Student: The target is the PpiC domain of the chaperone SurA from Idiomarina loihiensis: QTEYRLAQILISADSNSSQAELEKAKERANTVLNLLDKGSDFADLAVRSSSGSAALDGGDLGWMTVNGMPTLFAEAVDGKSVGDVVGPIRSGIGFHILKVQD

The starting minibinder is: SRIRRRIRFAIENFARVMIAAERAEEEAGGDDEEAEEEIRELEEFVRFEFRILLRQIRKALEEQ

Here is the predicted structure of the unmutated complex.
């Protein structure tokens, strides 16, 4: 039973979003990913940019099993290592960026 | 206070996920497999986000 400790940055875009709004949200998600690639702190970006429930906690989602996470998350983190950042992941609530913290 | 802000932020996110799931259910009709997959996906997110909300509440109470 594999456990992951994940952090999240969510850029909200729901099913009512226009194509233009979705493209804008994707651009914002890619900007965050670029900043992470340049060495920006994940937790700081989550506080500044994330709409997710854990944003003010640096995006930290805590420990979870593969069965305890959404299927999209499980698929995205499969095979990833500690420190890896994954995304953007498109869902019905927006674009997700995940970090495998432990 | 910071504790109230953290909890409010988490509740607002959970509410958005619930609204998205309700809209998907309202738009579903007949045998539309794409709509059913979206509903299933959003139901997974509802359950997940509820756990994250509870985690944020627990952490806020521990910080008192």
């Amino acid at each position: 039973q594999t456990e992951y400790r994940l952090a999240q940055i969510l850029i909200s875009a729901d099913s009512n979003s226009s194509q233009a709004e979705l493209e804008k949200a994707k651009e914002r998600a890619n900007t965050v990913l670029n900043l992470l690639d340049k060495g920006s702190d994940f937790a700081d970006l989550a506080v500044r940019s994330s709409s997710g429930s854990a944003a003010l906690d640096g995006g930290d989602l805590g420990w979870m099993t593969v069965n305890g996470m959404p299927t999209l998350f499980a698929e995205a983190v499969d095979g990833k290592s500690v420190g890896d950042v994954v995304g953007p992941i498109r869902s019905g609530i927006g674009f997700h960026i995940l970090k495998v913290q432990d | 206070s910071r504790i109230r802000r953290r909890i409010r932020f988490a509740i607002e996110n959970f509410a958005r996920v619930m609204i998205a799931a309700e809209r998907a259910e309202e738009e579903a009709g007949g045998d539309d497999e794409e709509a059913e997959e979206e509903i299933r996906e959003l139901e997974e997110f509802v359950r997940f986000e509820f756990r994250i909300l509870l985690r944020q509440i627990r952490k806020a109470l521990e910080e008192q």

Tutor: All structures and outcomes here are computed rather than measured, with effects on binding inferred from how the modelled complexes score.

Student: What happens on changing the binder's phenylalanine 45 to isoleucine? Its ring, on the second helix, sits against the target's Pro70, Phe73, Ser91, Ile93 and His96.

Tutor: Predicted binding is about the same, and the starting design stays. Isoleucine keeps only the target's Pro70 and Ile93. This largely hydrophobic patch seems to accept a smaller nonpolar side chain.

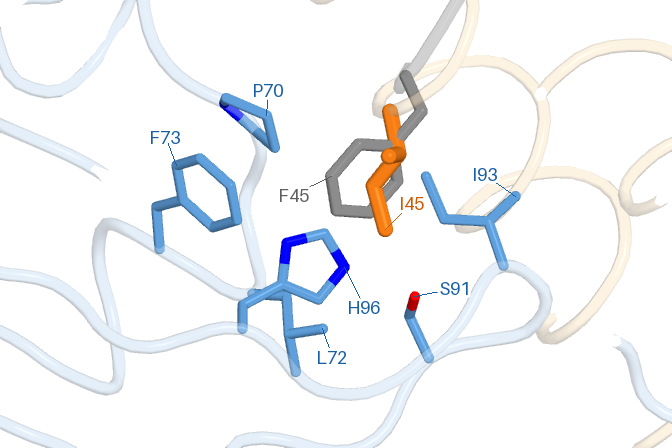
Phenylalanine 45 to isoleucine near the target's Pro70, Phe73 and Ile93, with the old side chain gray, the new one orange and target residues blue. Only one of the repeated predictions is pictured each time, with dashes for its possible hydrogen bonds; the text counts only contacts that most of the models share.

Student: And alanine 20 to leucine, on the binder's first helix? The alanine only grazes the target's Gly92 and Ile93.

Tutor: The calculation favors it, making this the best design so far. Leu20 rests against the target's Asp14, and the binder's Arg6 gains contact with the target's Leu56. The longer side chain probably spans a gap that alanine leaves open.

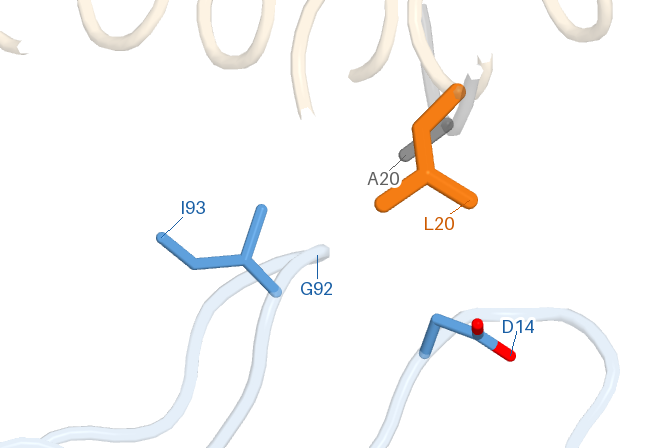
Alanine 20 to leucine, with the target's Asp14, Gly92 and Ile93.

Student: With Leu20 in place, what about arginine 4 to glutamate? That first-helix arginine has no lasting contact with the target.

Tutor: It is predicted to be harmless, though no improvement, and is not kept. Glutamate makes no steady contact either, which likely explains why reversing the charge matters so little.

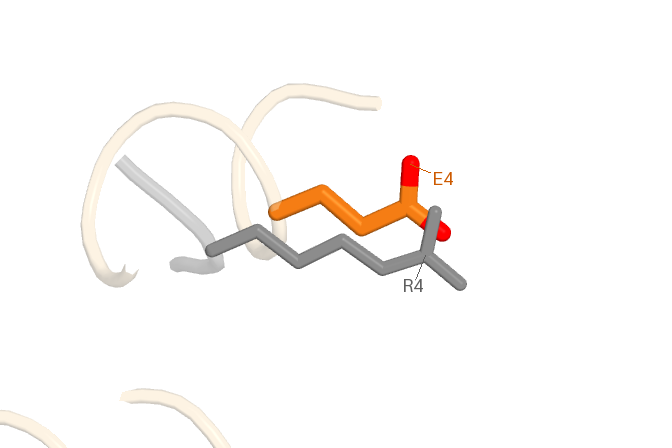
Arginine 4 to glutamate, with no target residue near enough to draw.

Student: What about alanine 10 to isoleucine? In the first helix, the alanine just brushes the target's Ser53.

Tutor: Predicted binding is much weaker. Ile10 finds no stable partner, and the binder's Val17, Leu20 and Glu41 lose the target's Ile93, Asp14 and Ser91, respectively. Perhaps a branched side chain has too little room beside the Ser53 loop and displaces the binder.

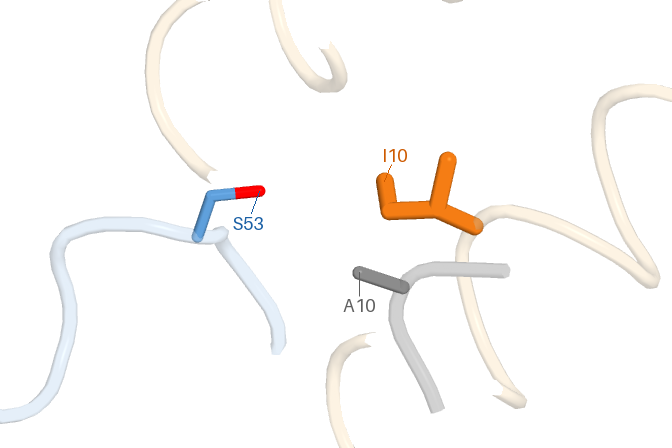
Alanine 10 to isoleucine by the target's Ser53, with the old binder overlaid on the new pose.

Student: How does arginine 55 to glutamine fare? From the second helix, the arginine forms salt bridges with the target's Asp57 and Asp60, hydrogen-bonds to the Asp60 backbone and lies against Leu61 and Gly62. It is also near the binder's own Arg5.

Tutor: The score is essentially level, so arginine stays. Gln55 hydrogen-bonds to the backbone of the target's Leu61, while the binder's Lys59 pairs with the target's Asp60. Those contacts, and relief of repulsion from Arg5, may offset the lost salt bridges.

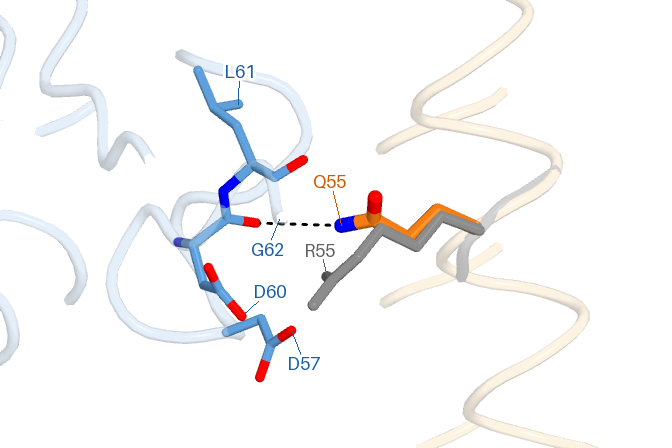
Arginine 55 to glutamine, with the target's Asp57, Asp60, Leu61 and Gly62.

Student: And valine 17 to lysine? This first-helix valine leans on the target's Ile93.

Tutor: By the model, that variant is less likely to bind. Lys17 has no steady contact, and the binder's Phe9 and Asn13 lose contact with the target's Ser53. A charged, flexible side chain is probably a poor substitute for valine against a nonpolar isoleucine.

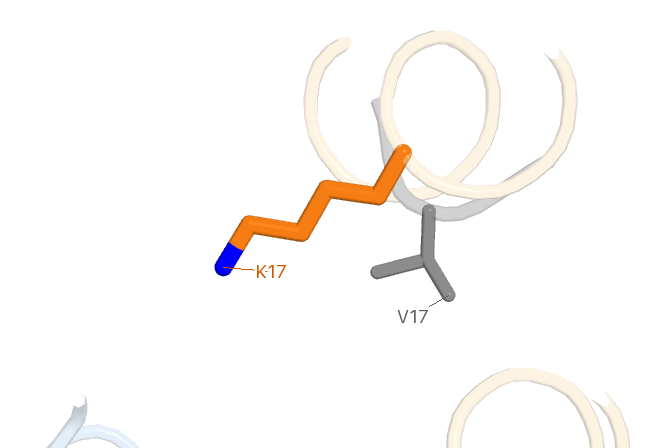
Valine 17 to lysine, with the old binder overlaid on the new pose and no target residue near enough to draw.

Student: What does arginine 6 to leucine do? The arginine, early in the first helix, lies against the target's Leu56.

Tutor: The calculation strongly disfavors it. Leu6 does not settle against the target's Leu56, the binder's Phe9 loses that residue too, and the binder's Val17 leaves the target's Ile93. The first helix seems to shift, though the contacts do not reveal why.

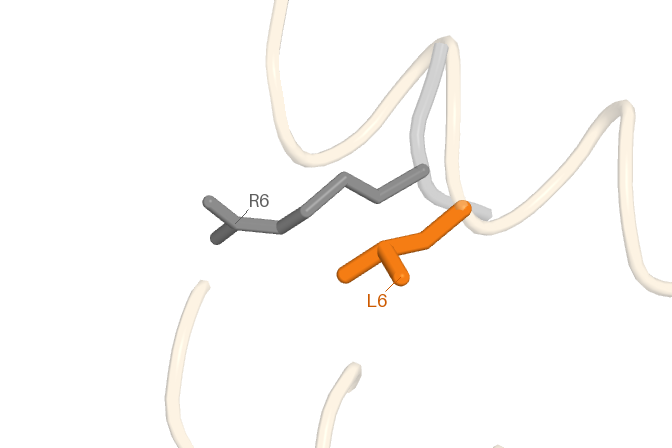
Arginine 6 to leucine, with the old binder overlaid on the new pose and no target residue near enough to draw.

Student: What about glutamate 41 to aspartate, on the second helix? The glutamate touches the target's Leu72 and Ser91 and hydrogen-bonds to the Gly92 backbone.

Tutor: This edit is predicted to be harmful. Asp41 holds none of those contacts. The charge is unchanged, so reach is the likely issue: aspartate is one methylene shorter.

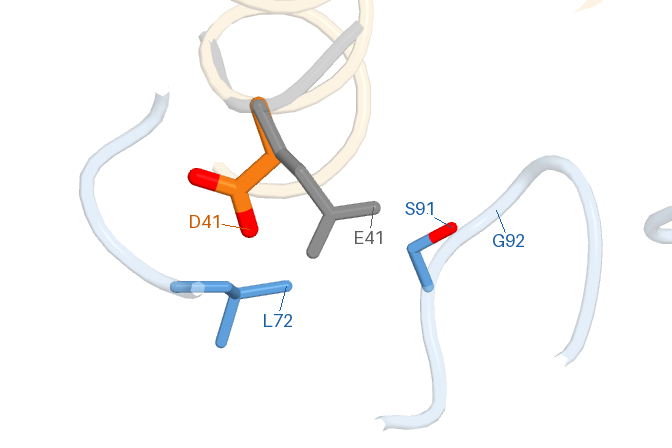
Glutamate 41 to aspartate, with the target's Leu72, Ser91 and Gly92.

Student: And glutamine 56 to tyrosine? Late in the second helix, the glutamine hydrogen-bonds to the target's Asp57.

Tutor: It is superior by the score and becomes the best design so far. Tyr56 still hydrogen-bonds to the target's Asp57 and now also lies against it. The binder's Arg6 and Arg55 gain hydrogen bonds to the target's backbone at Leu56 and Leu61, respectively. Tyrosine plausibly helps by adding a broad contact surface while remaining a hydrogen-bond donor.

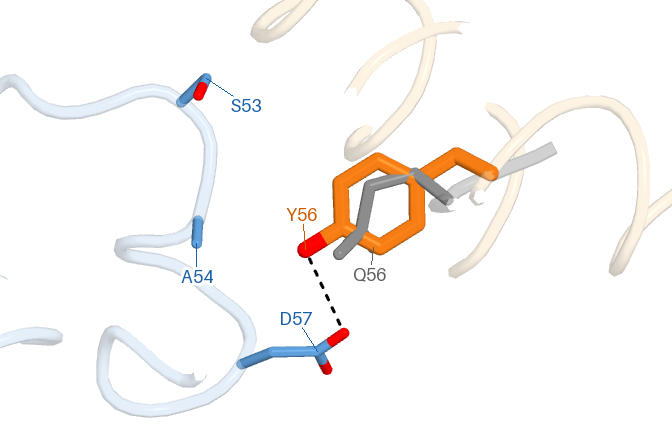
Glutamine 56 to tyrosine, with the target's Ser53, Ala54 and Asp57.

Student: With Leu20 and Tyr56 carried forward, what about glutamate 37 to alanine? That second-helix glutamate has no regular partner on the target.

Tutor: The prediction hardly moves, and the edit is left out. Ala37 has no partner either, so the position probably contributes little to the interface.

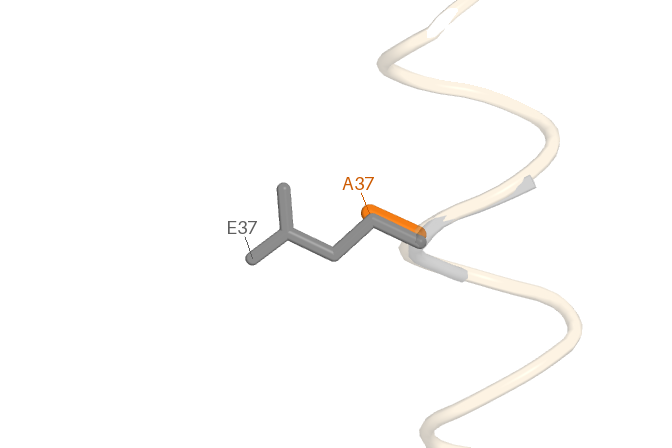
Glutamate 37 to alanine, with no target residue near enough to draw.

Student: How about phenylalanine 48 to valine? Midway along the second helix, its ring meets the target's Leu61, Met64, Pro70 and Phe73.

Tutor: Predicted binding is weaker. Val48 reaches only the target's Pro70, and the binder's Arg55 trades the target's Leu61 for salt bridges with Asp57 and Asp60. Valine seems too short to cover this hydrophobic surface.

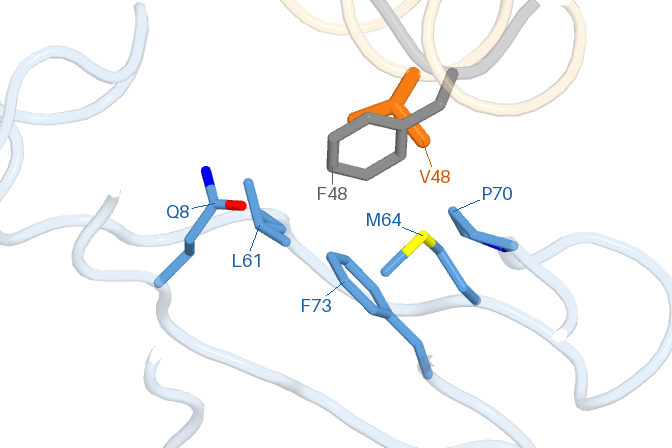
Phenylalanine 48 to valine, with the target's Leu61, Met64, Pro70 and Phe73.

Student: What if phenylalanine 9 to arginine, arginine 16 to alanine, glutamate 27 to arginine and phenylalanine 48 to leucine come together? Phe9 covers the target's Ser51, Gly52 and Ser53, and Arg16 forms a salt bridge with the target's Asp14. Glu27 has no steady contact, and Phe48 sits on the same hydrophobic surface.

Tutor: The combination scores about the same and is not adopted. Arg9 hydrogen-bonds to the target's backbone at Ser50 and Gly52, and touches Ser53. Ala16 loses the salt bridge, and Arg27 skims the target's Ser15. Leu48 retains the target's Pro70 and, unlike valine, Phe73, which may make it more tolerable. Gains and losses could be cancelling, however.

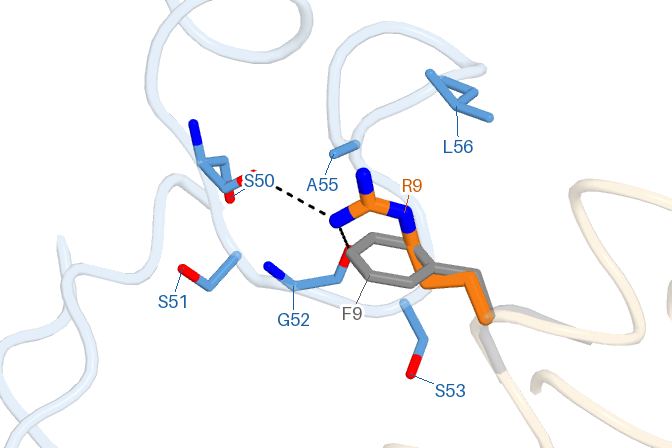
Phenylalanine 9 to arginine, with the target's Ser50, Ser51, Gly52 and Ser53.

Student: And arginine 5 to threonine, arginine 16 to leucine, glutamate 44 to lysine and arginine 51 to serine, all at once? On the first helix, Arg5 grazes the target's Leu56 and Arg16 pairs with its Asp14. On the second, Glu44 hydrogen-bonds to the side chain and backbone of the target's Thr71, while Arg51 bonds to the target's Leu61 backbone and touches Met64.

Tutor: This variant is far inferior by the score. Thr5 meets the target's Leu56, Leu16 meets its Ile93, and Ser51 of the binder has no steady partner. Lys44 still bonds to the target's Thr71, but not its backbone. Lysine cannot accept a hydrogen bond from a backbone amide as glutamate can, which may matter, but no edit can be singled out.

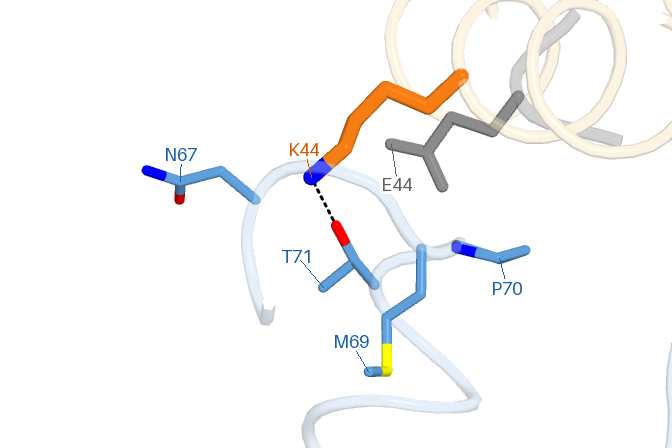
Glutamate 44 to lysine, with the target's Met69, Pro70 and Thr71.

Student: What about arginine 2 to leucine, arginine 6 to serine, phenylalanine 9 to isoleucine and arginine 23 to glutamine, all on the first helix? Arg2 has no steady contact. Arg6 lies against the target's Leu56, bonds to its backbone and forms a salt bridge with Asp57. Phe9 covers the target's Ser51 to Ser53, and Arg23 brushes its Asn16.

Tutor: Predicted binding is stronger, and all four edits enter the best design so far. Ile9 nestles against the target's Ser53 and Leu56. Leu2 and Ser6 lightly touch that same stretch, and Gln23 skims the target's Ser15 and Asn16. The binder's Asn13 gains a hydrogen bond to the target's Ser53, and its Lys59 a salt bridge with the target's Asp57.

Smaller side chains may seat the helix better, but the credit belongs to the group. Since arginine can go here, leucine's earlier result at position 6 may reflect its own shape or greasiness.

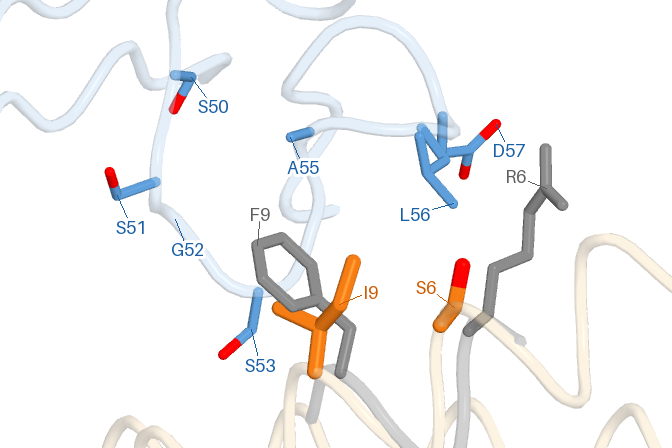
Phenylalanine 9 to isoleucine and arginine 6 to serine, with the target's Ser53, Leu56 and Asp57.

Student: From there, what does arginine 51 to asparagine do? The arginine now only skirts the target's Trp63, Met64 and Gly68.

Tutor: It is neutral by the calculation and is not retained. Asn51 has no lasting contact, suggesting that those glancing touches add little.

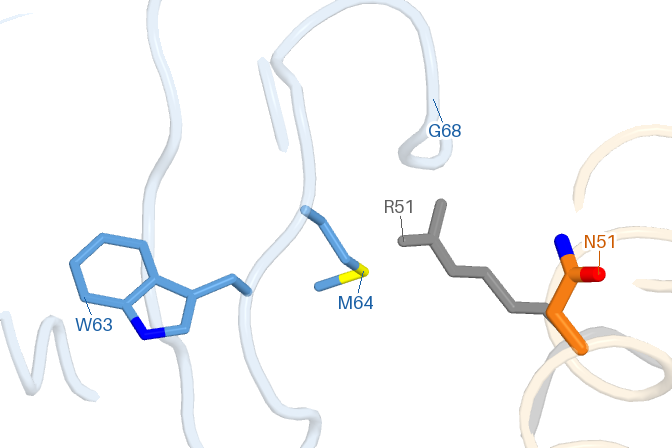
Arginine 51 to asparagine, with the target's Trp63, Met64 and Gly68.

Student: And isoleucine 52 to valine? This second-helix isoleucine rests on the target's Ser53.

Tutor: The model finds it about as likely to bind, so isoleucine remains. Val52 keeps the contact with the target's Ser53, so the extra carbon appears dispensable.

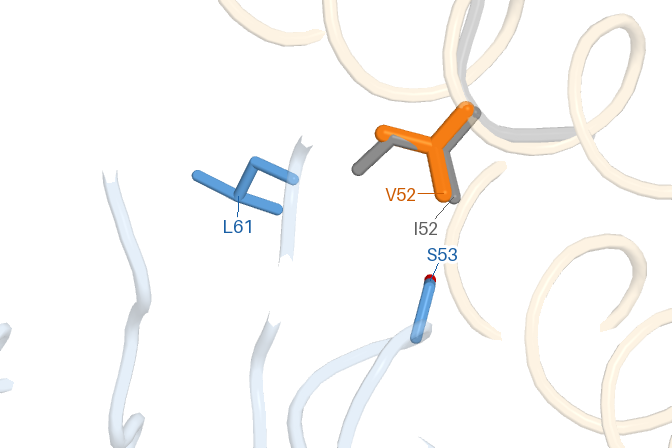
Isoleucine 52 to valine, with the target's Ser53 and Leu61.

Student: What about the binder's isoleucine 57 to valine? It sits late in the second helix, without a steady target contact.

Tutor: Predicted binding is essentially unchanged, and the edit is not taken up. Val57 also stays clear of the target, as expected of a conservative edit outside the interface.

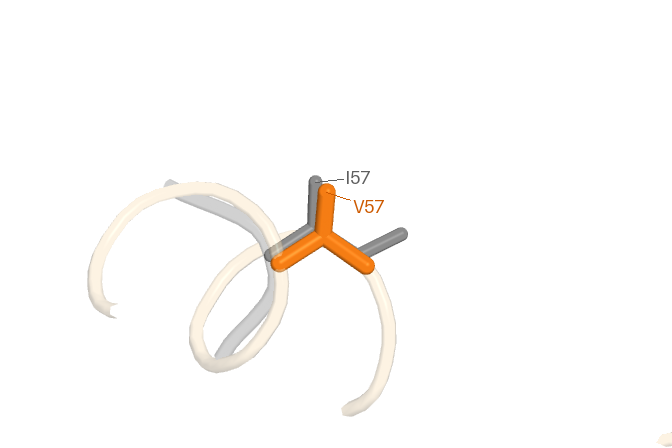
Isoleucine 57 to valine, with no target residue near enough to draw.

Student: What if glutamate 44 to serine, phenylalanine 45 to arginine, isoleucine 52 to tyrosine and arginine 55 to lysine are combined on the second helix? Glu44 holds the target's Pro70 and Thr71, and Phe45 covers its patch around Phe73 and Ile93. Ile52 touches the target's Ser53, and Arg55 meets its Leu61 and Asp60 backbone.

Tutor: The set is predicted to be very harmful. The model cannot place the binder reliably, so there are no new contacts to interpret. Putting a charge on a hydrophobic patch and shortening residue 44 are plausible causes, but neither is isolated.

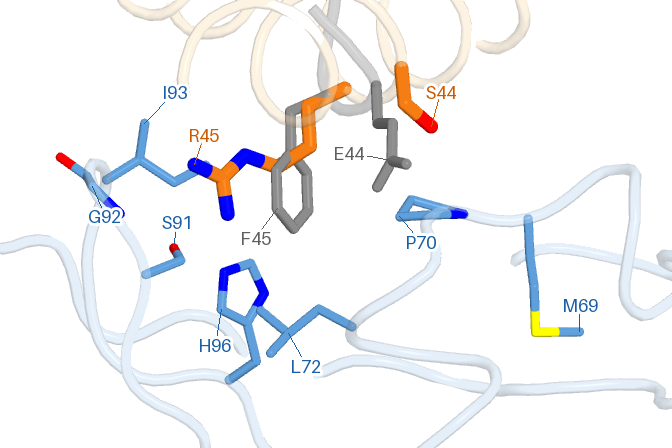
Phenylalanine 45 to arginine and glutamate 44 to serine, with the target's Pro70, Leu72, Ile93 and His96.

Student: Which design is best overall?

Tutor: The one carrying Leu2, Ser6, Ile9, Leu20, Gln23 and Tyr56. It is far superior to the start by the score, and its interface is predicted with confidence: SLIRRSIRIAIENFARVMILAEQAEEEAGGDDEEAEEEIRELEEFVRFEFRILLRYIRKALEEQ

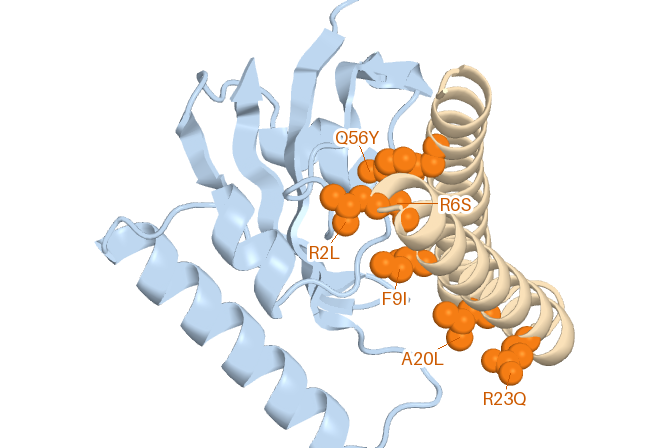
The final complex, with the target pale blue, the binder pale orange and side chains that differ from the start as orange spheres.

Student: So what does this target want from a binder?

Tutor: The predictions favor nonpolar side chains at binder positions 45 and 48, over the target's surface around Pro70 and Phe73. Isoleucine suffices at 45, while 48 appears to need more reach than valine offers. Beside them, Glu41 reaches the target's Gly92 backbone and Glu44 holds its Thr71, although the evidence for 44 comes only from combined edits. Further along, Tyr56 is favored against the target's Asp57.

On the first helix, the predictions favor a small residue at 10, nonpolar Val17 against the target's Ile93, and Leu20 reaching its Asp14. Ser6 and Ile9 suit the loop around the target's Ser53 and Leu56, at least within their group of edits.

Binder positions 4, 37, 51, 52, 55 and 57 tolerate the single edits tried. The calculations argue against leucine at 6, isoleucine at 10, lysine at 17, and shortening to aspartate at 41 or valine at 48.